The surface that the binder covered on prephenate dehydratase, from Actinomycetes, was built from helices, strands and the loops between them, with aliphatic and aromatic side chains set among polar ones. The binder was a 125-residue nanobody. Every structure and outcome here was computed, and none was measured.

Target sequence: MPASPVTYTFLGPKGTFTEAALMQVPGAADAVRIPSSNVNTALDKVRDGSADAAMVPIENSVEGGVTATLDAIASGQELRIIREALVPISFVLVARPGVRISDIRRVSTHGHAWAQCRLWVEANMPDAEYVPGSSTAAAAMGLLDEEGVHYEAAICAPIVASEQPGLNVLAENIGDNPGAVTRFVLVSRPGVLPDRTGADKTTVVVPLPEDRPGA

Starting nanobody: QVQLQESGGGLVQAGGSLRLSCAASGGTSGLDIMGWFRQAPGKEREFVAASDLYGDITYYADSVRGRFTISRDNAKNTVYLEMNSLKPEDTAVYYCAAGVSWEVEYDEAESYDFWGQGTQVTVSS

Predicted structure:
Amino acid sequence: MPASPVTYTFLGPKGTFTEAALMQVPGAADAVRIPSSNVNTALDKVRDGSADAAMVPIENSVEGGVTATLDAIASGQELRIIREALVPISFVLVARPGVRISDIRRVSTHGHAWAQCRLWVEANMPDAEYVPGSSTAAAAMGLLDEEGVHYEAAICAPIVASEQPGLNVLAENIGDNPGAVTRFVLVSRPGVLPDRTGADKTTVVVPLPEDRPGA
Amino acid sequence: QVQLQESGGGLVQAGGSLRLSCAASGGTSGLDIMGWFRQAPGKEREFVAASDLYGDITYYADSVRGRFTISRDNAKNTVYLEMNSLKPEDTAVYYCAAGVSWEVEYDEAESYDFWGQGTQVTVSS
Repeated sequence: MPASPVTYTFLGPKGTFTEAALMQVPGAADAVRIPSSNVNTALDKVRDGSADAAMVPIENSVEGGVTATLDAIASGQELRIIREALVPISFVLVARPGVRISDIRRVSTHGHAWAQCRLWVEANMPDAEYVPGSSTAAAAMGLLDEEGVHYEAAICAPIVASEQPGLNVLAENIGDNPGAVTRFVLVSRPGVLPDRTGADKTTVVVPLPEDRPGA
Repeated sequence: QVQLQESGGGLVQAGGSLRLSCAASGGTSGLDIMGWFRQAPGKEREFVAASDLYGDITYYADSVRGRFTISRDNAKNTVYLEMNSLKPEDTAVYYCAAGVSWEVEYDEAESYDFWGQGTQVTVSS
């Protein structure tokens, strides 16, 4: 075993859409995956060699290009975009086995996710009380806490449910914008990882910020 | 690069009010979350308040809930912190911060990519 395993970092905590994007990369599930708190930290790990590549957001369906990410990639030591991933921004309602929607009085999630699921909640759980969570993943993982929590269900990204067999999915695709998608890019130093897709024609500089409306 | 500039700090008596402003400039498209942290001498930087891209989802530290109000004017790329019923314990340098993803832990300073230089707020007893 002469070579070190590939190390990825991603904008996260775990259980985010960025992690879902990373899981689309062949071999990433079996690799070292380290969350980074922000884009600059993720890119710094790539530049200093503590990670081989970073998964970061570059476009979303609400605002188009994420200019701060593009600027960070283009600044300083050269980086290359070696893959792209599209992740549907969708939400699931989860609970422990045996909990029915009719049993739910309190739902926890991140405030942003709660706001994006307002229509579904009004239609299906009109009396549900919101319990603020620090993240969608933390709210969902709290349901598995042996000391208990003061809510019966959580809203999170599908990846959290797929990785946690103790969570039962009660409803899928509950977000108010069913067409929401975010584009992520896998970024590395030149020559560190092979570019193995047709996206290899889209190298270091992505033209998206120059194509944005309002220029 | 995104640049953040705070204003509105100063000296105020306990029970008084101040309004802080933070103007963002540069490549501000895609800033999903903006907020305020503060640091008193000899203490770690602590979360105060944050607002998301839409401006209608707000988060507060328990120590300021009900006294402080965060608001956001996306047309001006500016975030405000209205501070009421100020206490001597609120004395600190207040920092504006911005990040590119709402999925980060909004109450952790490490989640934010961009920071202002800070503005001093001093509350006298």

Numbering runs sequentially along each chain and follows no antibody scheme. Each design was made by changing the template, meaning the best nanobody so far, and was compared with it.

## Design 1: Y59T+S101G

Upon Y59T+S101G, the complex was predicted to form less readily. In CDR2, binder Tyr59 had rested on target Gly111, whereas threonine found no lasting contact. In CDR3, Ser101 had packed against target Leu11, which glycine only grazed. Binder Leu53 gained a contact with target Val62, apparently too little to compensate. Either shortened side chain could have caused the loss.

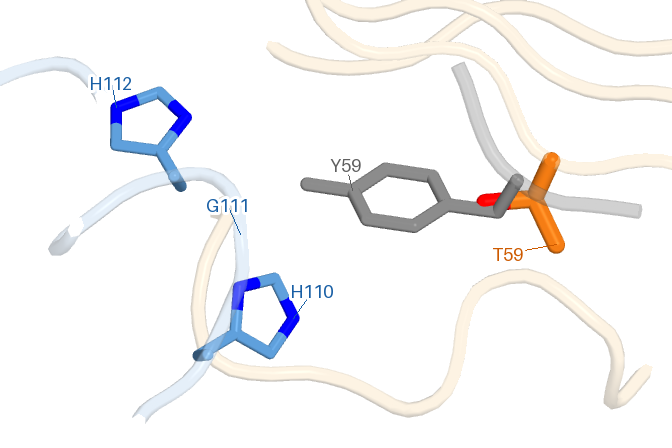
Y59T beside target His110, Gly111 and His112, with the old side chain gray, the new one orange and target residues blue. Only one of the repeated predictions is pictured each time, with dashes for its possible hydrogen bonds; the description keeps to bonds found in a majority of the models.

## Design 2: W102R

The W102R variant was predicted to bind the target far worse. Binder Trp102, in CDR3, had nestled among target Phe17, Phe91, His110, His112, Ala113 and Thr136, its backbone hydrogen-bonded to His110. The arginine variant could not be placed reliably. A flexible, charged side chain was probably a poor substitute for a broad ring in this largely aromatic pocket.

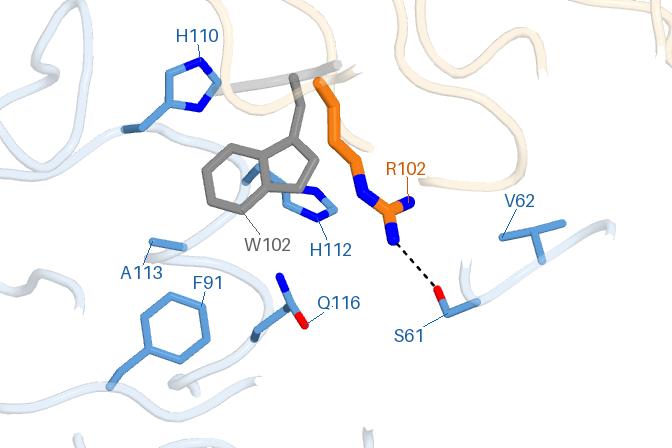
W102R among target residues including Phe91, His110, His112 and Ala113.

## Design 3: S29G

S29G likely made the nanobody a tighter binder in the model, and this design became the template. Binder Ser29, in CDR1, had hydrogen-bonded to the backbones of target Gly65 and Thr67, while glycine only brushed target Val66, Thr67 and Ala68. Elsewhere, binder Asp52 gained packing on target His112, and the backbone of binder Glu110 bonded to target Ser37. Giving up local bonds for flexibility may have let the other loops settle better.

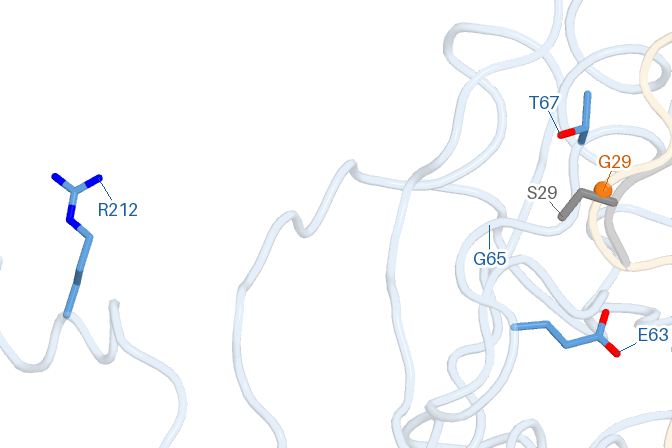
S29G near target Glu63, Gly65, Thr67 and Arg212.

## Design 4: E105D

Our calculations indicated that E105D disfavored complex formation. Binder Glu105, in CDR3, had lain just within reach of target Pro13 and Ser134. The shorter aspartate kept the charge and formed a hydrogen bond to target Ser135, so the contacts did not explain the decline.

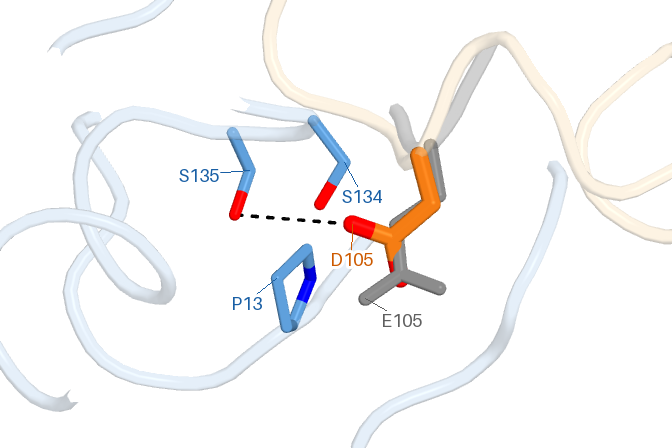
E105D beside target Pro13, Ser134 and Ser135.

## Design 5: Y59R+E103D

Y59R+E103D was predicted to be strongly detrimental to binding. In the template, binder Tyr59 packed on target Gly111 and hydrogen-bonded to His110 and the His112 backbone; arginine bonded instead to the backbone of target Gly133. Binder Glu103, in CDR3, had lain against target Thr16 and Phe17 and bonded to the Phe17 backbone, but aspartate turned to target Thr136.

The whole pose shifted. Binder Glu105 gained bonds to target Ser134 and Ser135, while binder Trp102 and Val104 left target Phe17 and Leu11, respectively. The new bonds seemingly did not repay this disruption, which could not be assigned to either change alone.

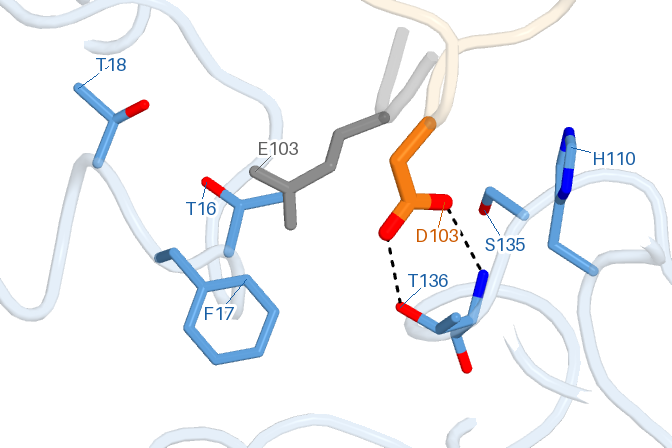
E103D with target Thr16, Phe17, Thr18, His110, Ser135 and Thr136.

## Design 6: E103S

E103S gave a binder computed to be far looser than the template. Serine lost the glutamate's packing and its hydrogen bond to the target Phe17 backbone, and only skimmed target Pro13, Thr16 and Ser135. Binder Glu105 picked up packing on target Ser134. Serine was probably too short to span the gap to target Phe17.

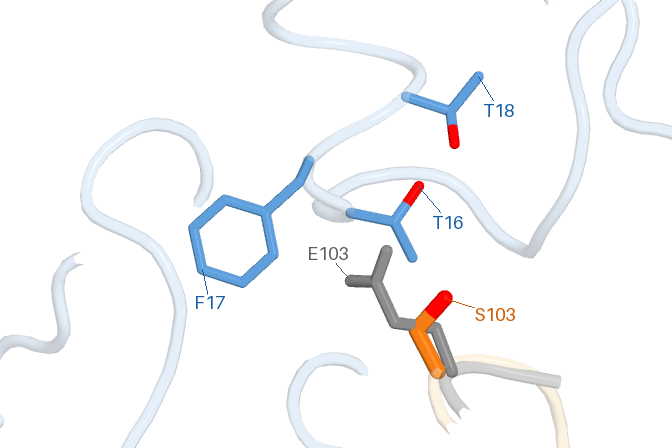
E103S beside target Thr16, Phe17 and Thr18.

## Design 7: G29S+V104A

Upon G29S+V104A, the modelled complex formed less readily. Binder Ser29 recovered its bonds to target Gly65 and Thr67, while binder Asp52 let go of target His112 and binder Glu110 lost its bond to target Ser37, reversing the trade seen with S29G. In CDR3, alanine lost Val104's hydrophobic packing on target Leu11, although binder Ser101 now leaned on that leucine. Both changes may have contributed.

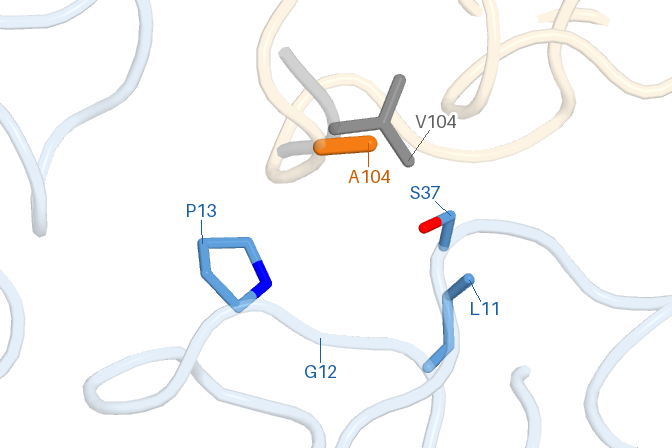
V104A near target Leu11, Gly12, Pro13 and Ser37.

## Design 8: L31E+Y54N

The L31E+Y54N variant was expected to bind worse. Binder position 31, in CDR1, had no persistent target contact as leucine or glutamate. In CDR2, Tyr54 had packed against target His112, and asparagine did not. Hydrogen bonds from binder Gln1, Asp52 and Glu110 to target Ser75, His112 and Ser37, respectively, also disappeared. Losing the ring was a plausible cause, but the added charge could not be excluded.

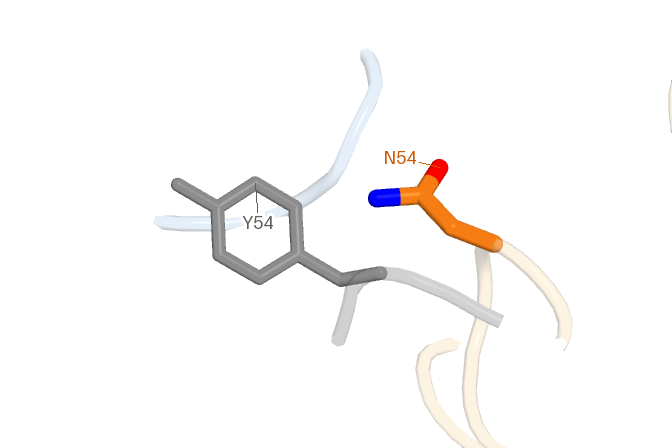
Y54N with the old binder laid onto the new pose and no target residue near enough to draw.

## Design 9: Y106F+D113H

Y106F+D113H, both in CDR3, made the nanobody a looser binder by prediction. Phenylalanine kept Tyr106's packing on target Ser134 and added a backbone bond to it and contact with target His110. Binder Tyr59 exchanged its bond to that histidine for packing along target Pro132 to Ser134. Binder Asp113 had packed on target Asn38 and Val39 and bonded to the Val39 and Asn40 backbones; histidine lay against Asn38 and Asn40 without those bonds. Their loss may have outweighed the gains.

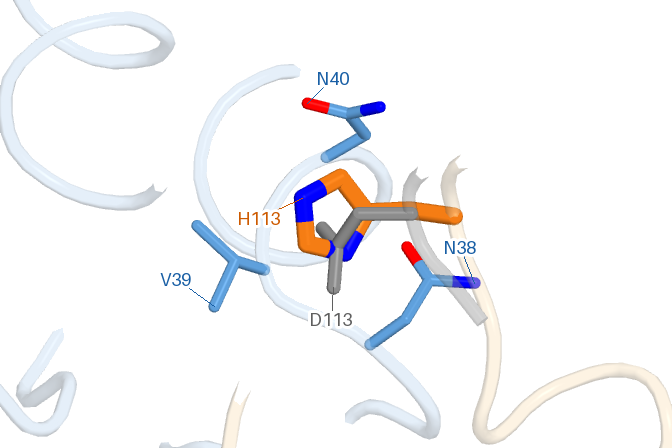
D113H beside target Asn38, Val39 and Asn40.

## Design 10: E103L

Our calculations indicated that E103L disfavored the complex. Leucine packed on target Phe17 and Phe184, and binder Glu105 settled against target Pro13 and Ser134. However, leucine's side chain could not reproduce the hydrogen bond to the target Phe17 backbone. The penalty was milder than with serine, suggesting that hydrophobic bulk replaced part of what glutamate supplied.

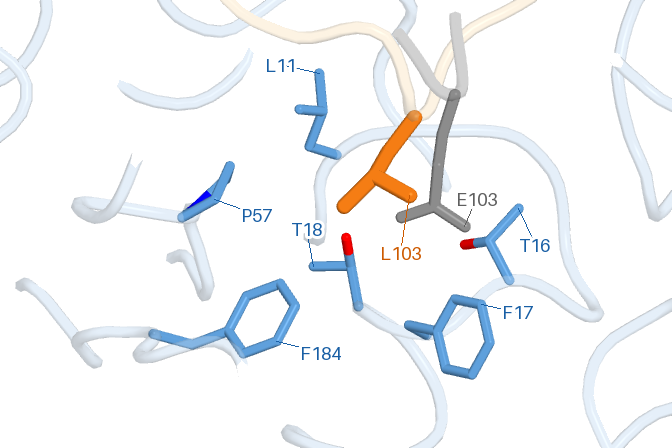
E103L among target residues including Thr16, Phe17 and Phe184.

## Design 11: Y106F+S111G

Y106F+S111G was likely detrimental to binding, according to the model. Binder residue 106 rested on target Ser134 with or without its hydroxyl. Position 111, also in CDR3, made only glancing contact with target Ser37 and Asn38 before and after. These unchanged contacts offered no explanation.

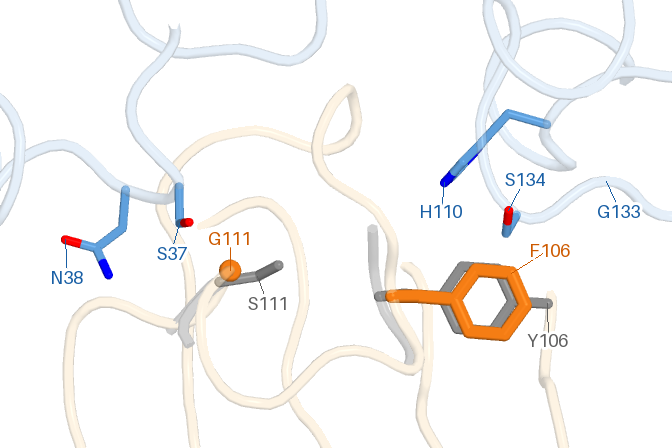
Y106F+S111G with target Ser37, Asn38, His110, Gly133 and Ser134.

## Design 12: G29S+S111Y

For G29S+S111Y, the computed outcome was a far looser binder. Binder Ser29 again bonded to target Gly65 and Thr67, and Tyr111 pressed on target Pro13 and Ser37, where serine had made little contact. Binder Ser101, Glu105 and Glu110 gained packing, but Val104 came off target Leu11. The large ring may have crowded CDR3, though its effect was not separated from that of restoring Ser29.

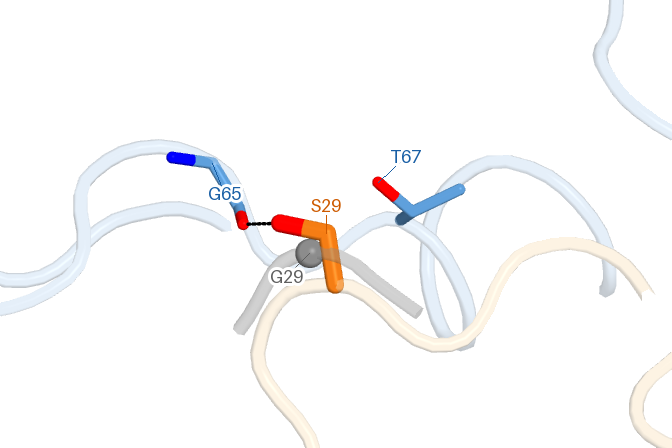
G29S beside target Gly65 and Thr67.

## Design 13: D113F

Upon D113F, the complex was predicted to form far less readily. No dependable pose emerged, so the new contacts were unknown. Binder Asp113 had bonded to the backbones of target Val39 and Asn40, where a loop enters a helix. Exposed amide groups at such sites suit a carboxylate, and a phenyl ring could offer no equivalent.

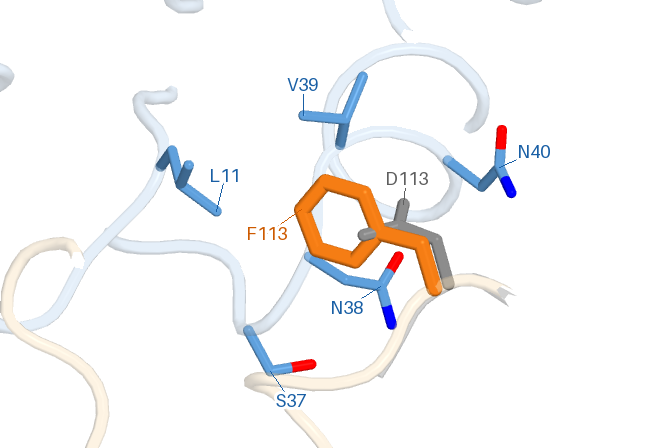
D113F laid onto the template's pose, near target Leu11, Ser37, Asn38, Val39 and Asn40.

## Design 14: D113K

The D113K variant was predicted to bind much worse, and its placement was also uncertain. Lysine is long and positive, and its side chain cannot accept hydrogen bonds from the target Val39 and Asn40 amides as aspartate could. Simply being polar appeared insufficient at this binder position.

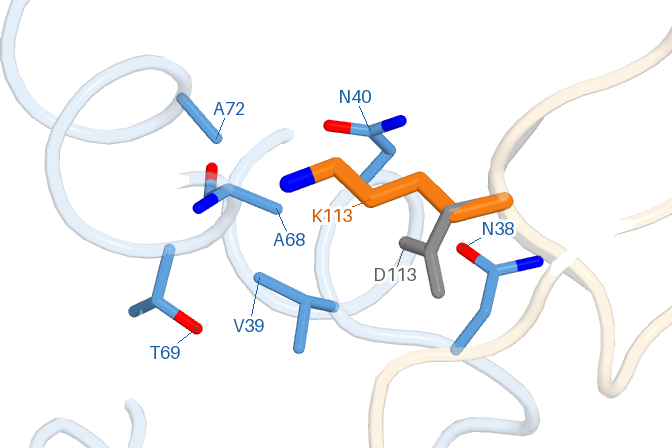
D113K laid onto the template's pose, with target residues including Asn38, Val39, Asn40 and Ala68.

## Design 15: S101F

S101F left the modelled binder neither tighter nor looser, and it was not carried forward. In the template, binder Ser101 scarcely reached target Leu11, whereas phenylalanine filled the space against target Leu11, Pro57, Thr182 and Phe184. Binder Glu103 gained a bond to target Thr136, but binder Asp52 lost its bond and packing with target His112. Gains and losses may have cancelled.

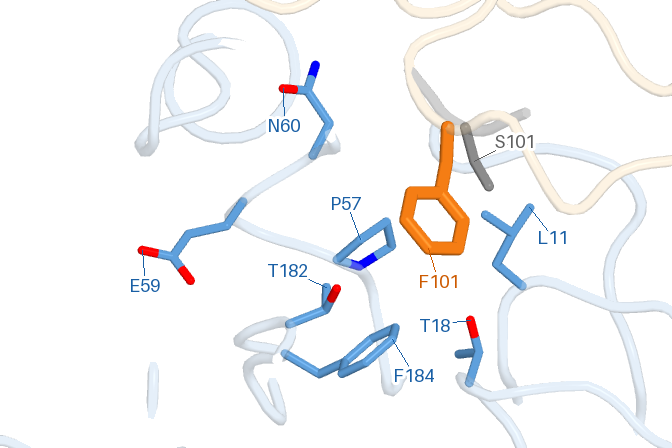
S101F among target residues including Leu11, Pro57, Thr182 and Phe184.

## Design 16: I57W+D113N

Our calculations indicated that I57W+D113N worked against complex formation. Binder Ile57, in CDR2, had packed on target Gly111 and Ala115; tryptophan covered target Gly111, Trp114 and Tyr130. Binder Asn113, despite its similar shape, lost aspartate's backbone bonds and only grazed target Asn38, Val39 and Asn40. That suggested a role for the negative charge, although the tryptophan's share remained unknown.

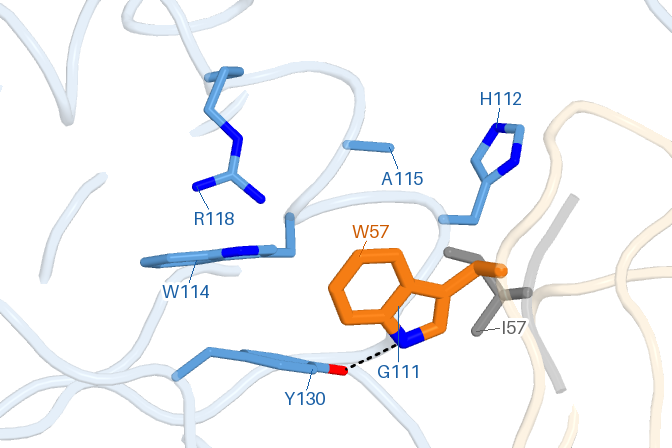
I57W near target residues including Gly111, Trp114, Ala115 and Tyr130.

## Design 17: G27I+G55V

G27I+G55V was predicted to be beneficial for binding, and this design became the template. In CDR1, binder Gly27 had hardly met the target, while isoleucine packed on target Val66, Thr67 and Asp71. In CDR2, Gly55 had held no stable contact, while valine sat against target His112, Ala115 and Gln116. Binder Gln1 lost its bond to target Ser75. The branched side chains probably filled gaps left by the glycines, but neither was tested alone.

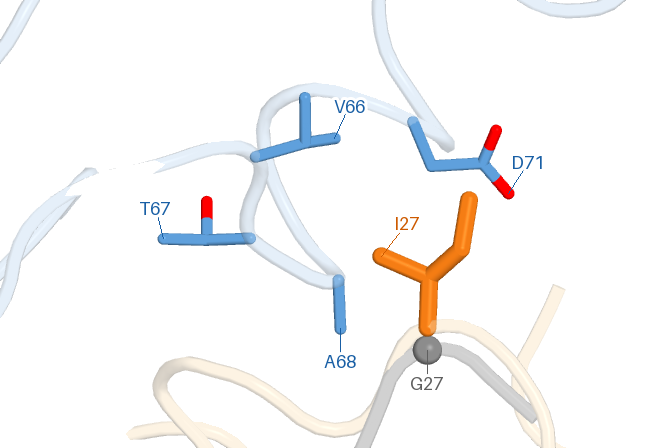
G27I beside target Val66, Thr67, Ala68 and Asp71.

## Design 18: S111G

S111G gave a binder computed to be looser than the new template. Serine and glycine both made only faint contact with target Ser37 and Asn38, so the contacts did not account for the result. Glycine may have made CDR3 too mobile, which would also fit the outcome of Y106F+S111G.

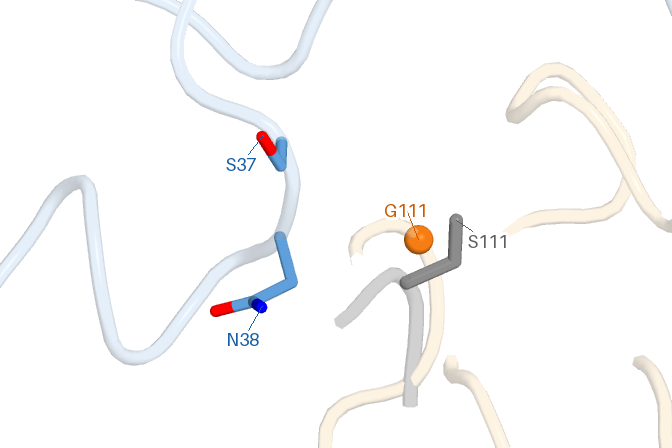
S111G beside target Ser37 and Asn38.

## The final design

The best design overall was design 17, carrying G27I+S29G+G55V. It was predicted to bind far better than the starting nanobody, with a confidently modelled interface. In that complex, binder Gly29 formed a backbone-to-backbone hydrogen bond with target Ala68, and the backbone of binder Gln1 bonded to target Asp71.

Final nanobody: QVQLQESGGGLVQAGGSLRLSCAASGITGGLDIMGWFRQAPGKEREFVAASDLYVDITYYADSVRGRFTISRDNAKNTVYLEMNSLKPEDTAVYYCAAGVSWEVEYDEAESYDFWGQGTQVTVSS

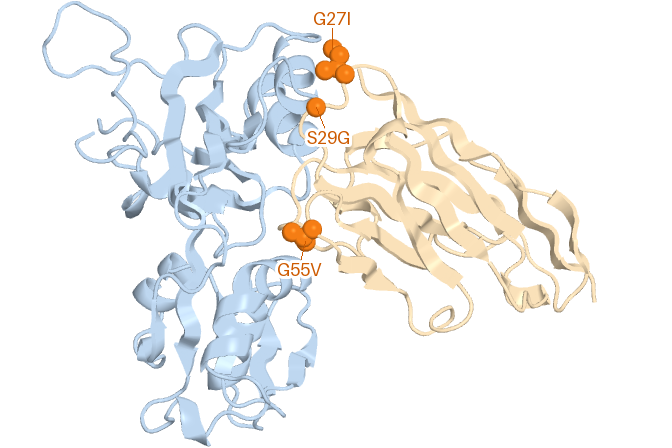
The whole final complex, with the target pale blue, the binder pale orange and the side chains that differ from the start as orange spheres.

## What this target wanted from a binder

The predictions favored an interface anchored by CDR3. At binder position 102, they favored tryptophan in the pocket of target Phe17, Phe91, His110 and His112. At 103, they favored glutamate, long enough to pack on target Thr16 and Phe17 and able to bond to the backbone there. At 113, they favored aspartate facing the backbone of target Val39 and Asn40, and every design that replaced it fared worse.

Around these anchors, the predictions favored glycine at binder position 29 and, as a pair, branched hydrophobic side chains at 27 and 55. The best design also kept binder Val104 on target Leu11, and binder Asp52 and Tyr59 bonded around target His110 and His112, though their individual worth was not isolated. Binder position 101 accepted phenylalanine without benefit.

The predictions argued against arginine at binder position 102, serine or leucine at 103, aspartate at 105, glycine at 111, and bulky or positive side chains at 113. New contacts alone were a poor guide, since several designs gained packing or hydrogen bonds and were still predicted to bind less well, often having given up an existing contact in exchange.